Designing a minibinder against carbon monoxide dehydrogenase

The target is carbon monoxide dehydrogenase from Chloroflexota, possibly a single domain of it.

Target sequence: MEFNYTYKVNASPEQLWSFVTDIPTVGLCIPGATDVSENEDGTYSGTVKIRVGPVALGLVGKLSVDNRDDNNRTITMTGEGADRKVPGNVRVKISMSVQDTNDSSSELTVNSDANIMGKLGEFGQGIIKRKADGIMKDFGQNLAKRVEA

Starting binder sequence: QTFPFDYDLDDPEGRRRFREKAREAWGDDEEAIDGFEALYRERASRGPLTERDKDFLQFLYQYALNQ

Structure prediction before any mutation:
């Protein structure tokens, strides 16, 4: 299941890149995200509280950086998450890139490919995608507020 | 084992009975009941509910009853 989002921000690409590569900070732009922290091995841990249909999920996850290129402003990551009560898991590959657009503006592109398995996947792609679109719309608003402040 | 949500949601009385049944699991959590109804409608829009659809909906109902 693929997801693609683009966010325009009134900040330099350097400011945007510095913000989005601070993974605990950018992670808290996700609505319902808590306890986002860097582990000693360089991976990141966190929890995202999400309601899907009638169910309130607490996805506990871990994220690792696969590649970071500061010259091209690209970063790729792999994440896994699960809820304690609802069987199943999520495995996601995330790519973020920052582009220069105009004089004092820049753009974040987020692409991801998610595999949702077990009972979690039984909600179906339509419901999951609509939920993800709502979350990522809020993420973009939170991102812009934090970077532009 | 019997699927408890055999209601016609295009009928106002059917919808009322559906939500009354859902309140057994979710009580006054109207957001959860709205979410369950929306999920049911989404599945029913594809045609008659499959056994897999019924199993998943029943799983969610039983999960909520056990909280």

All the structures and outcomes described here are computed predictions, and none has been measured in an experiment.

The first candidate changes Phe56 to Leu in the binder's third helix, where the ring lies against the target's Glu122 and Phe123. How does it compare with the starting design?

Result: Predicted binding is reduced. Leu56 reaches the same residues, but the binder's Leu39 loses touch with the target's Phe123. A broad, flat ring probably fills this space better than a branched chain. The starting design stays.

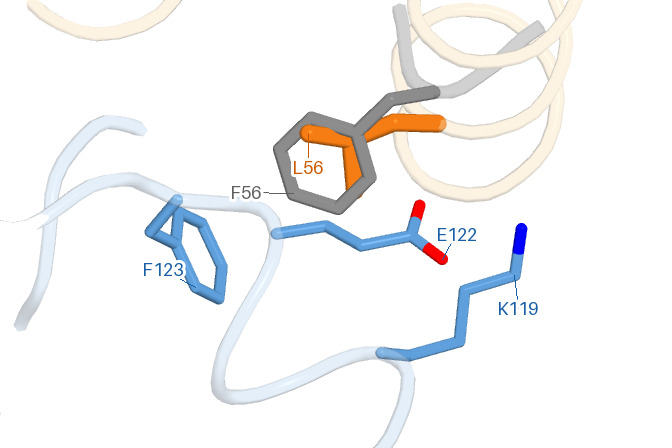
Phe56 to Leu beside the target's Lys119, Glu122 and Phe123, with the old side chain gray, the new one orange and target residues blue. Only one of the repeated predictions is pictured each time, with dashes for its possible hydrogen bonds; the description keeps to bonds found in a majority of the models.

Leu39, in the binder's second helix, touches the target's Phe123 and Ile127, while Leu60, in the third, touches the target's Pro54 and Phe123. What follows from Leu39 to Val together with Leu60 to Val?

Result: Predicted affinity falls. Val39 keeps only Ile127, and Val60 exchanges Phe123 for the target's Val55. The binder's Arg43 also loses its hydrogen bond to Phe123. Shortening both side chains seems to leave that ring poorly covered, and the pair is dropped.

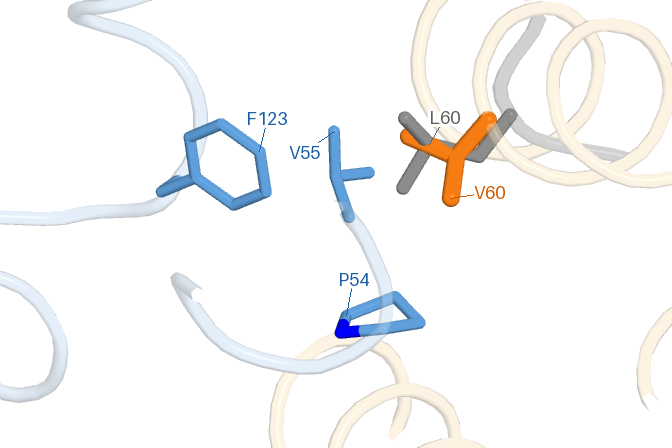
Leu60 to Val with the target's Pro54, Val55 and Phe123.

Arg43, in the binder's second helix, forms hydrogen bonds to the backbone of the target's Glu122 and Phe123. What does Arg43 to Phe do?

Result: Predicted binding is improved, and this becomes the best design so far. Phe43 rests against Phe123, and the binder's Glu42 gains a salt bridge to the target's Arg130, although the binder's Leu60 slips off Phe123. Aromatic packing plausibly suits this nonpolar spot better than a flexible, charged side chain.

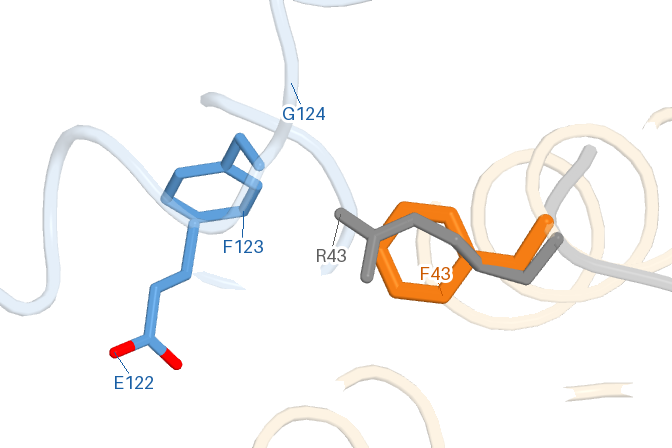
Arg43 to Phe with the target's Glu122, Phe123 and Gly124.

Besides that salt bridge, the binder's Glu42 has a contact with the target's Ile127. How does Glu42 to Gln fare?

Result: The candidate is inferior by the score, so Glu42 stays. Gln42 still touches Ile127, but forms a hydrogen bond to the backbone of the target's Phe123 and makes no salt bridge. The binder's Phe43 comes away from Phe123, and this disturbed packing may matter as much as the missing charge.

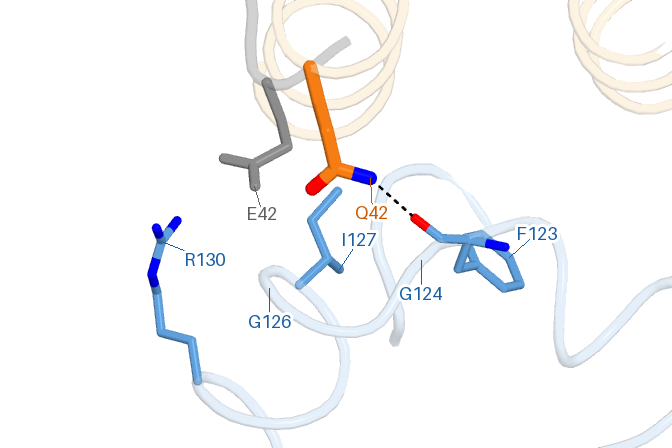
Glu42 to Gln with the target's Phe123, Gly126, Ile127 and Arg130.

Ala32, in the binder's second helix, sits against Pro54 in a target loop. What is the effect of Ala32 to Leu?

Result: Predicted affinity drops, and Ala32 is kept. Leu32 touches both Pro54 and the target's Arg51, and the binder's Trp26 gains a hydrogen bond to the Pro54 backbone. These added contacts do not explain the decline, though the larger side chain may crowd the loop.

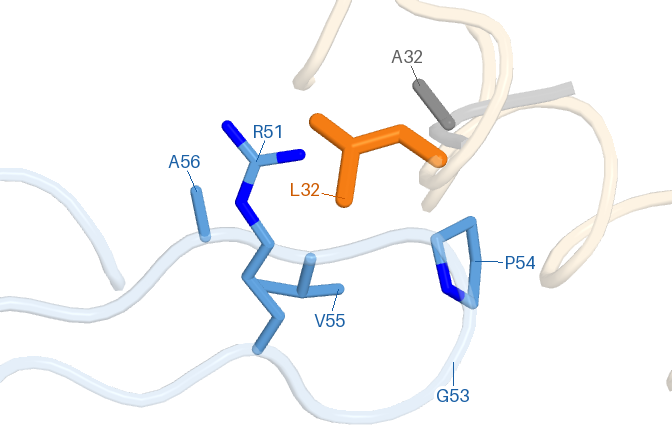
Ala32 to Leu with the target's Arg51, Gly53, Pro54, Val55 and Ala56.

Neither Ala38, in the binder's second helix, nor Leu49, in the following loop, makes steady contact with the target. What happens with Ala38 to Tyr plus Leu49 to Phe?

Result: Predicted binding is reduced, and neither replacement is adopted. Tyr38 only grazes the target's Arg130, and Phe49 has no lasting contact. The interface offers no clear explanation, and the cost cannot be assigned to either one.

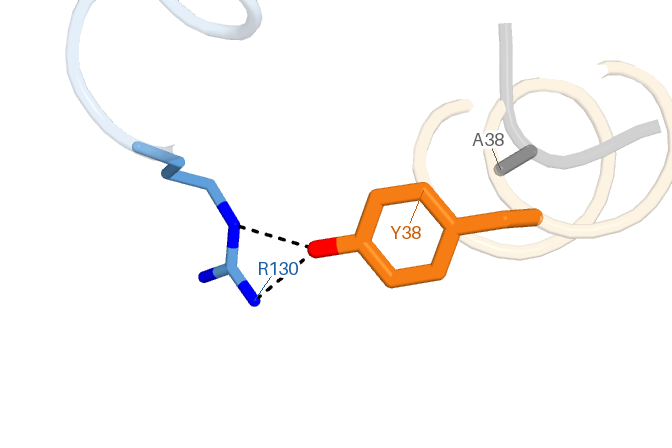
Ala38 to Tyr with the target's Arg130.

The binder's Leu39 still lies against the target's Phe123 and Ile127. What does Leu39 to Val do on its own, with Phe43 now present?

Result: Predicted affinity rises, making this the best design so far. Val39 holds both contacts, while the binder's Leu60 regains Phe123 and its Phe59 reaches the target's Val86. The shorter side chain may let the helices settle more snugly. The earlier double valine candidate may therefore have suffered from Val60, though it also lacked Phe43.

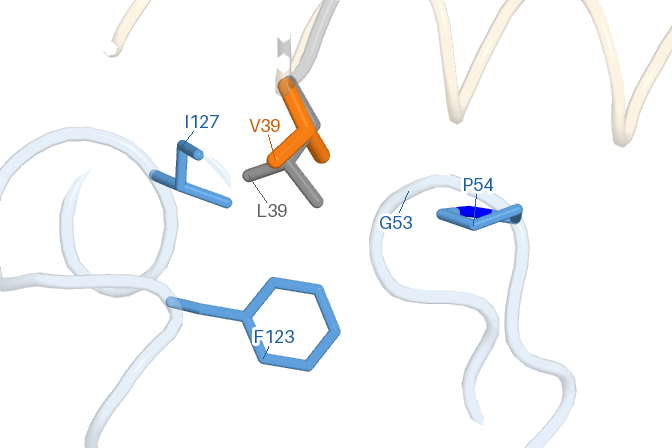
Leu39 to Val with the target's Gly53, Pro54, Phe123 and Ile127.

Phe3, in the binder's opening loop, has no steady target contact, whereas Val39 touches the target's Phe123 and Ile127. What comes of Phe3 to Leu combined with Val39 to Leu?

Result: Predicted binding is greatly reduced, and both are discarded. Leu39 touches only Ile127, and the binder's Phe43 loses Phe123 as neighboring contacts rearrange. This agrees with a preference for valine at 39. Leu3 stays clear of the target, but could add to the loss by unsettling the binder's own fold.

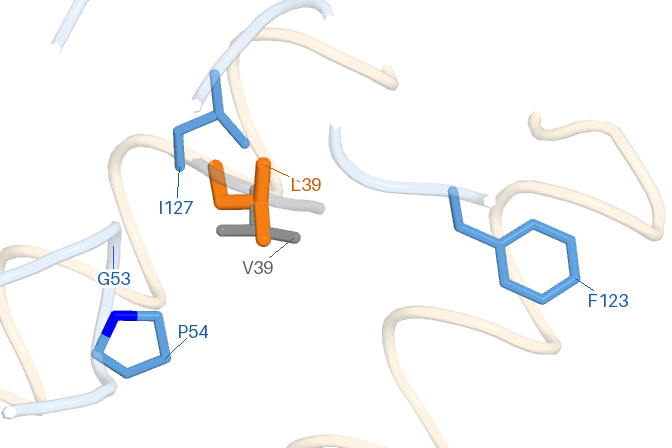
Val39 to Leu with the target's Gly53, Pro54, Phe123 and Ile127.

The binder's Ala32 meets the target's Pro54, and its Phe43 meets the target's Phe123. How does a candidate with Ala32 to Trp and Phe43 to Tyr compare?

Result: It is far inferior by the score and is set aside. Trp32 spreads over the target's Arg51, Pro54, Val55 and Ala56. Tyr43 leaves Phe123 for a backbone hydrogen bond with the target's Glu122, and the binder's Val39 loses Phe123 too. Either replacement could be responsible, but new polar contacts apparently fail to make up for uncovering that ring.

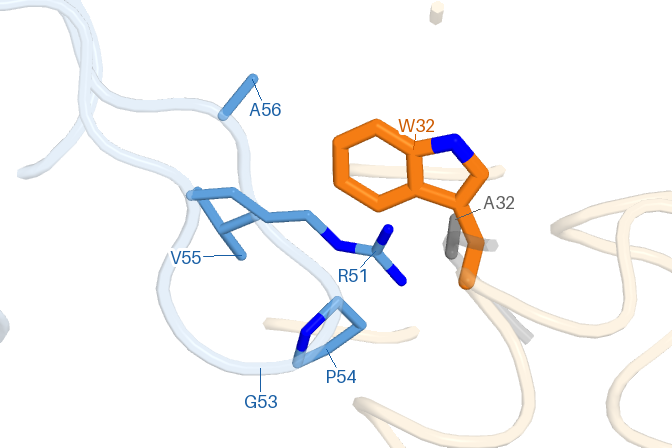
Ala32 to Trp with the target's Arg51, Gly53, Pro54, Val55 and Ala56.

The binder's Phe56 lies against the target's Glu122 and Phe123. What does adding a hydroxyl, through Phe56 to Tyr, do?

Result: Predicted affinity falls sharply, so Phe56 remains. Tyr56 keeps those contacts and forms a hydrogen bond to the backbone of the target's Lys119, but the binder's Val39 loses Phe123. Accommodating the hydroxyl may displace nearby packing. Together with the leucine result, this suggests a site closely fitted to phenylalanine.

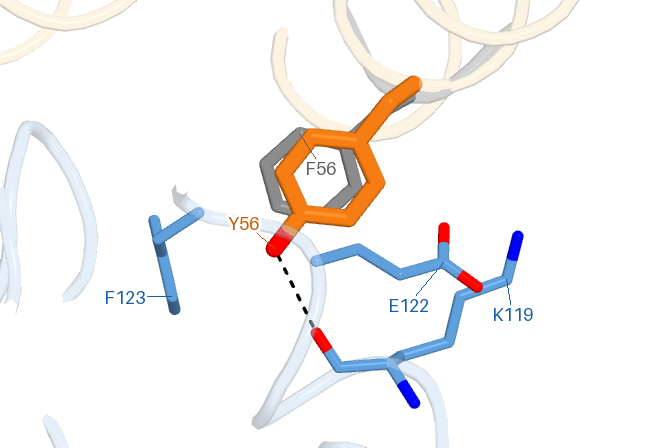
Phe56 to Tyr with the target's Lys119, Glu122 and Phe123.

The binder's Glu42 touches the target's Ile127 and pairs with its Arg130. Where does Glu42 to Ile lead?

Result: Predicted binding is essentially unchanged, and the best design so far keeps Glu42. Ile42 retains Ile127 without the salt bridge, so that bridge appears dispensable. Nonpolar packing may compensate, and unlike glutamine, isoleucine leaves the neighboring contacts intact.

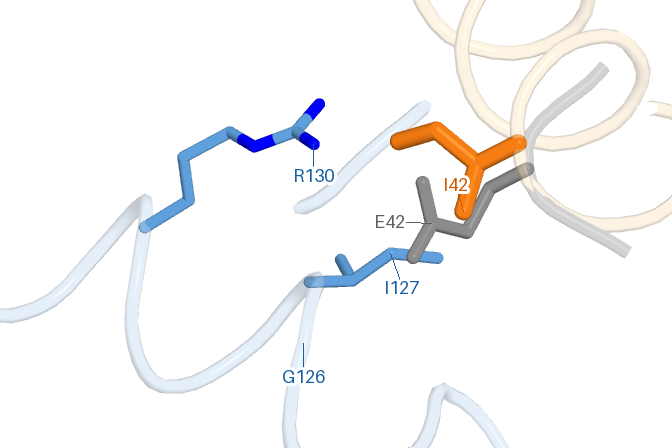
Glu42 to Ile with the target's Gly126, Ile127 and Arg130.

The methyl group of the binder's Ala32 rests on the target's Pro54. How does Ala32 to Gln, a longer and polar side chain, fare?

Result: A large drop in predicted affinity rules it out. Gln32 forms a hydrogen bond to the Pro54 backbone, but the binder's Val39 and Phe43 lose the target's Phe123, and its Glu42 loses the target's Ile127. Since leucine also fared worse, size is the likely problem, here disturbing contacts further along the helix.

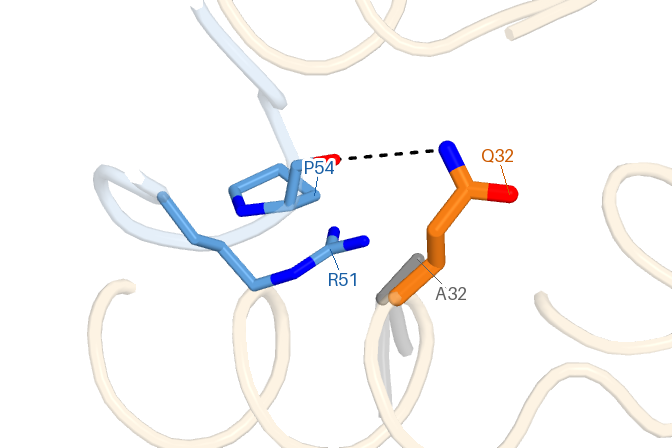
Ala32 to Gln with the target's Arg51 and Pro54.

Phe59, in the binder's third helix, spans the target's Val86 and Lys119. What is the effect of Phe59 to Val?

Result: Predicted binding is reduced, and Phe59 is retained. Val59 touches only Lys119, and the binder shifts on the target, taking its Val39 and Phe43 off the target's Phe123. The ring's reach toward Val86 probably helps hold the binder in position.

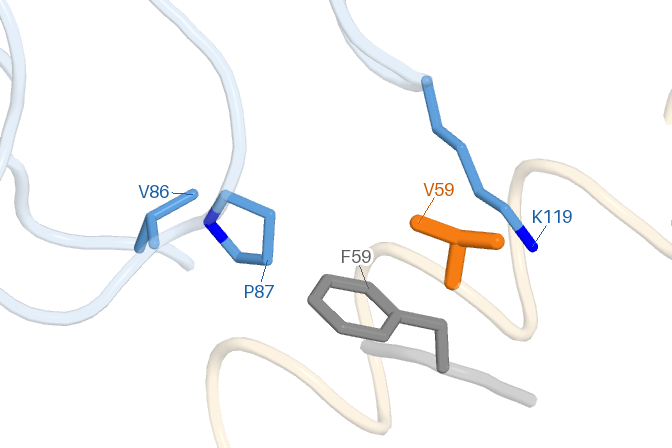
Phe59 to Val with the target's Val86, Pro87 and Lys119.

The binder's Leu60 lies between the target's Pro54 and Phe123. What happens with Leu60 to Asp?

Result: The candidate is far inferior by the score and is not kept. The prediction finds no reliable placement for the binder, so new contacts cannot be described. Burying a negative charge between nonpolar rings would probably mean shedding its water with no partner to compensate.

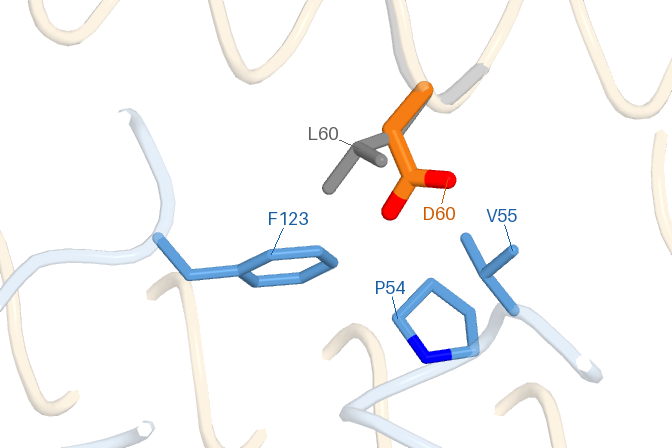
Leu60 to Asp, laid onto the earlier design's pose, with the target's Pro54, Val55 and Phe123.

The binder's Ala32 touches the target's Pro54, and its Phe56 touches the target's Glu122 and Phe123. What follows from Ala32 to Trp paired with Phe56 to Glu?

Result: Predicted affinity falls steeply, and the pair is rejected. How this candidate would sit on the target is uncertain. Trp32 may crowd the loop, while Glu56 removes a ring and brings a like charge near Glu122, but their effects cannot be separated.

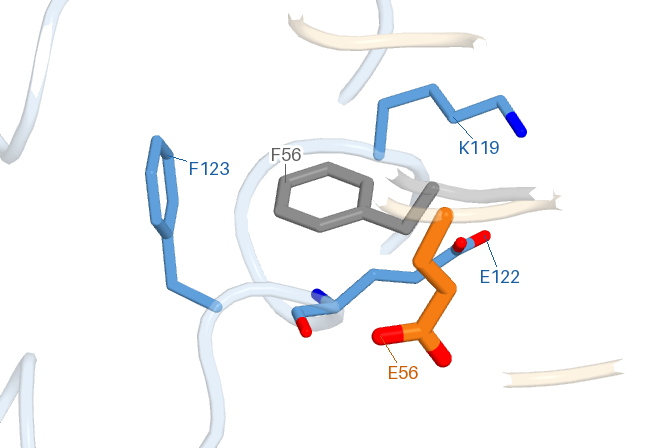
Phe56 to Glu, laid onto the earlier design's pose, with the target's Lys119, Glu122 and Phe123.

The binder's Ala38 has no steady target contact, and Arg52, in its third helix, only brushes the target's Glu122. How does Ala38 to Tyr fare alongside Arg52 to Lys?

Result: Predicted binding is improved, giving a new best design so far. Tyr38 lies against the target's Ile127 and forms a hydrogen bond to its Arg130, while Lys52 settles against Glu122. Tyrosine's ring and hydroxyl plausibly suit this mixed surface. Neither replacement earns the credit alone, since the earlier Tyr38 candidate also differed at positions 39 and 49.

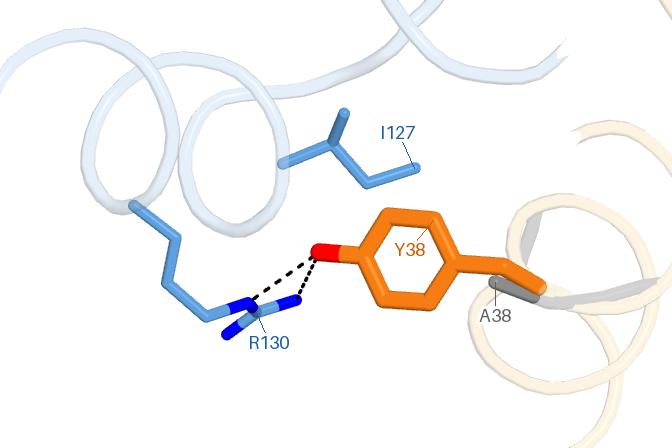
Ala38 to Tyr with the target's Ile127 and Arg130.

Gly35, in the binder's second helix, makes only glancing contact with the target's Gly53 and Pro54. What does Gly35 to Val do?

Result: Predicted binding is much reduced, so Gly35 stays. Val35 presses on both residues, but the binder's Phe36 loses Pro54, and the salt bridge to the target's Arg51 passes from the binder's Glu31 to its Asp29. The added bulk probably wedges the helix away from the loop.

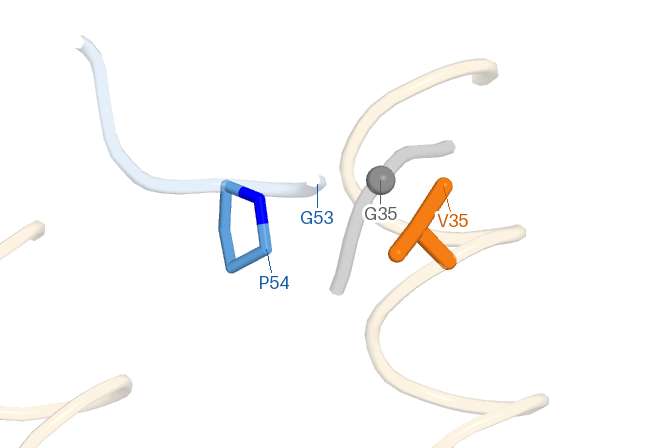
Gly35 to Val with the target's Gly53 and Pro54.

The best design overall carries Ala38 to Tyr, Leu39 to Val, Arg43 to Phe and Arg52 to Lys. It is far superior to the starting design by the score, and its interface is predicted with confidence.

Final binder sequence: QTFPFDYDLDDPEGRRRFREKAREAWGDDEEAIDGFEYVYREFASRGPLTEKDKDFLQFLYQYALNQ

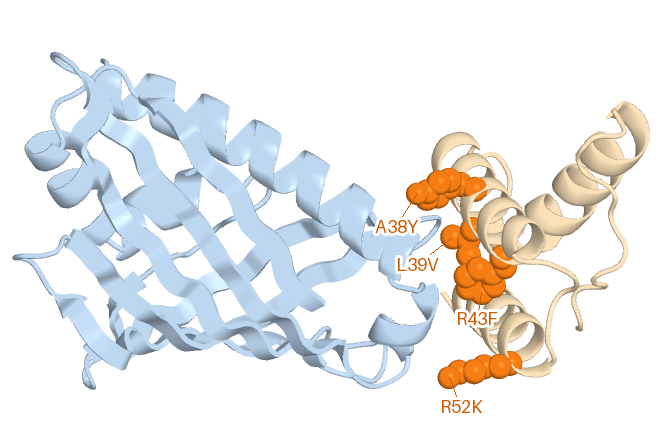
The whole final complex, with the target pale blue, the binder pale orange and side chains that differ from the start as orange spheres.

The predictions favor a close, nonpolar fit around the target's Phe123, supplied by the binder's Val39, Phe43, Phe56 and Leu60. Valine appears to be the better size at 39 and phenylalanine the better shape at 56, while the binder's Phe59 and Tyr63 extend the interface to the target loop around Val86. Facing the target's Pro54, they favor small residues at binder positions 32 and 35, with Trp26 and Phe36 packing nearby.

Polar groups suit the edges, where the binder's Glu31, Tyr38 and Lys52 meet the target's Arg51, Arg130 and Glu122, respectively. Binder position 42 accepts glutamate or isoleucine more readily than glutamine. The predictions weigh against bulk at 32 or 35, a hydroxyl at 56, a short side chain at 59, a negative charge at 60, and new hydrogen bonds that come at the cost of packing around the target's Phe123.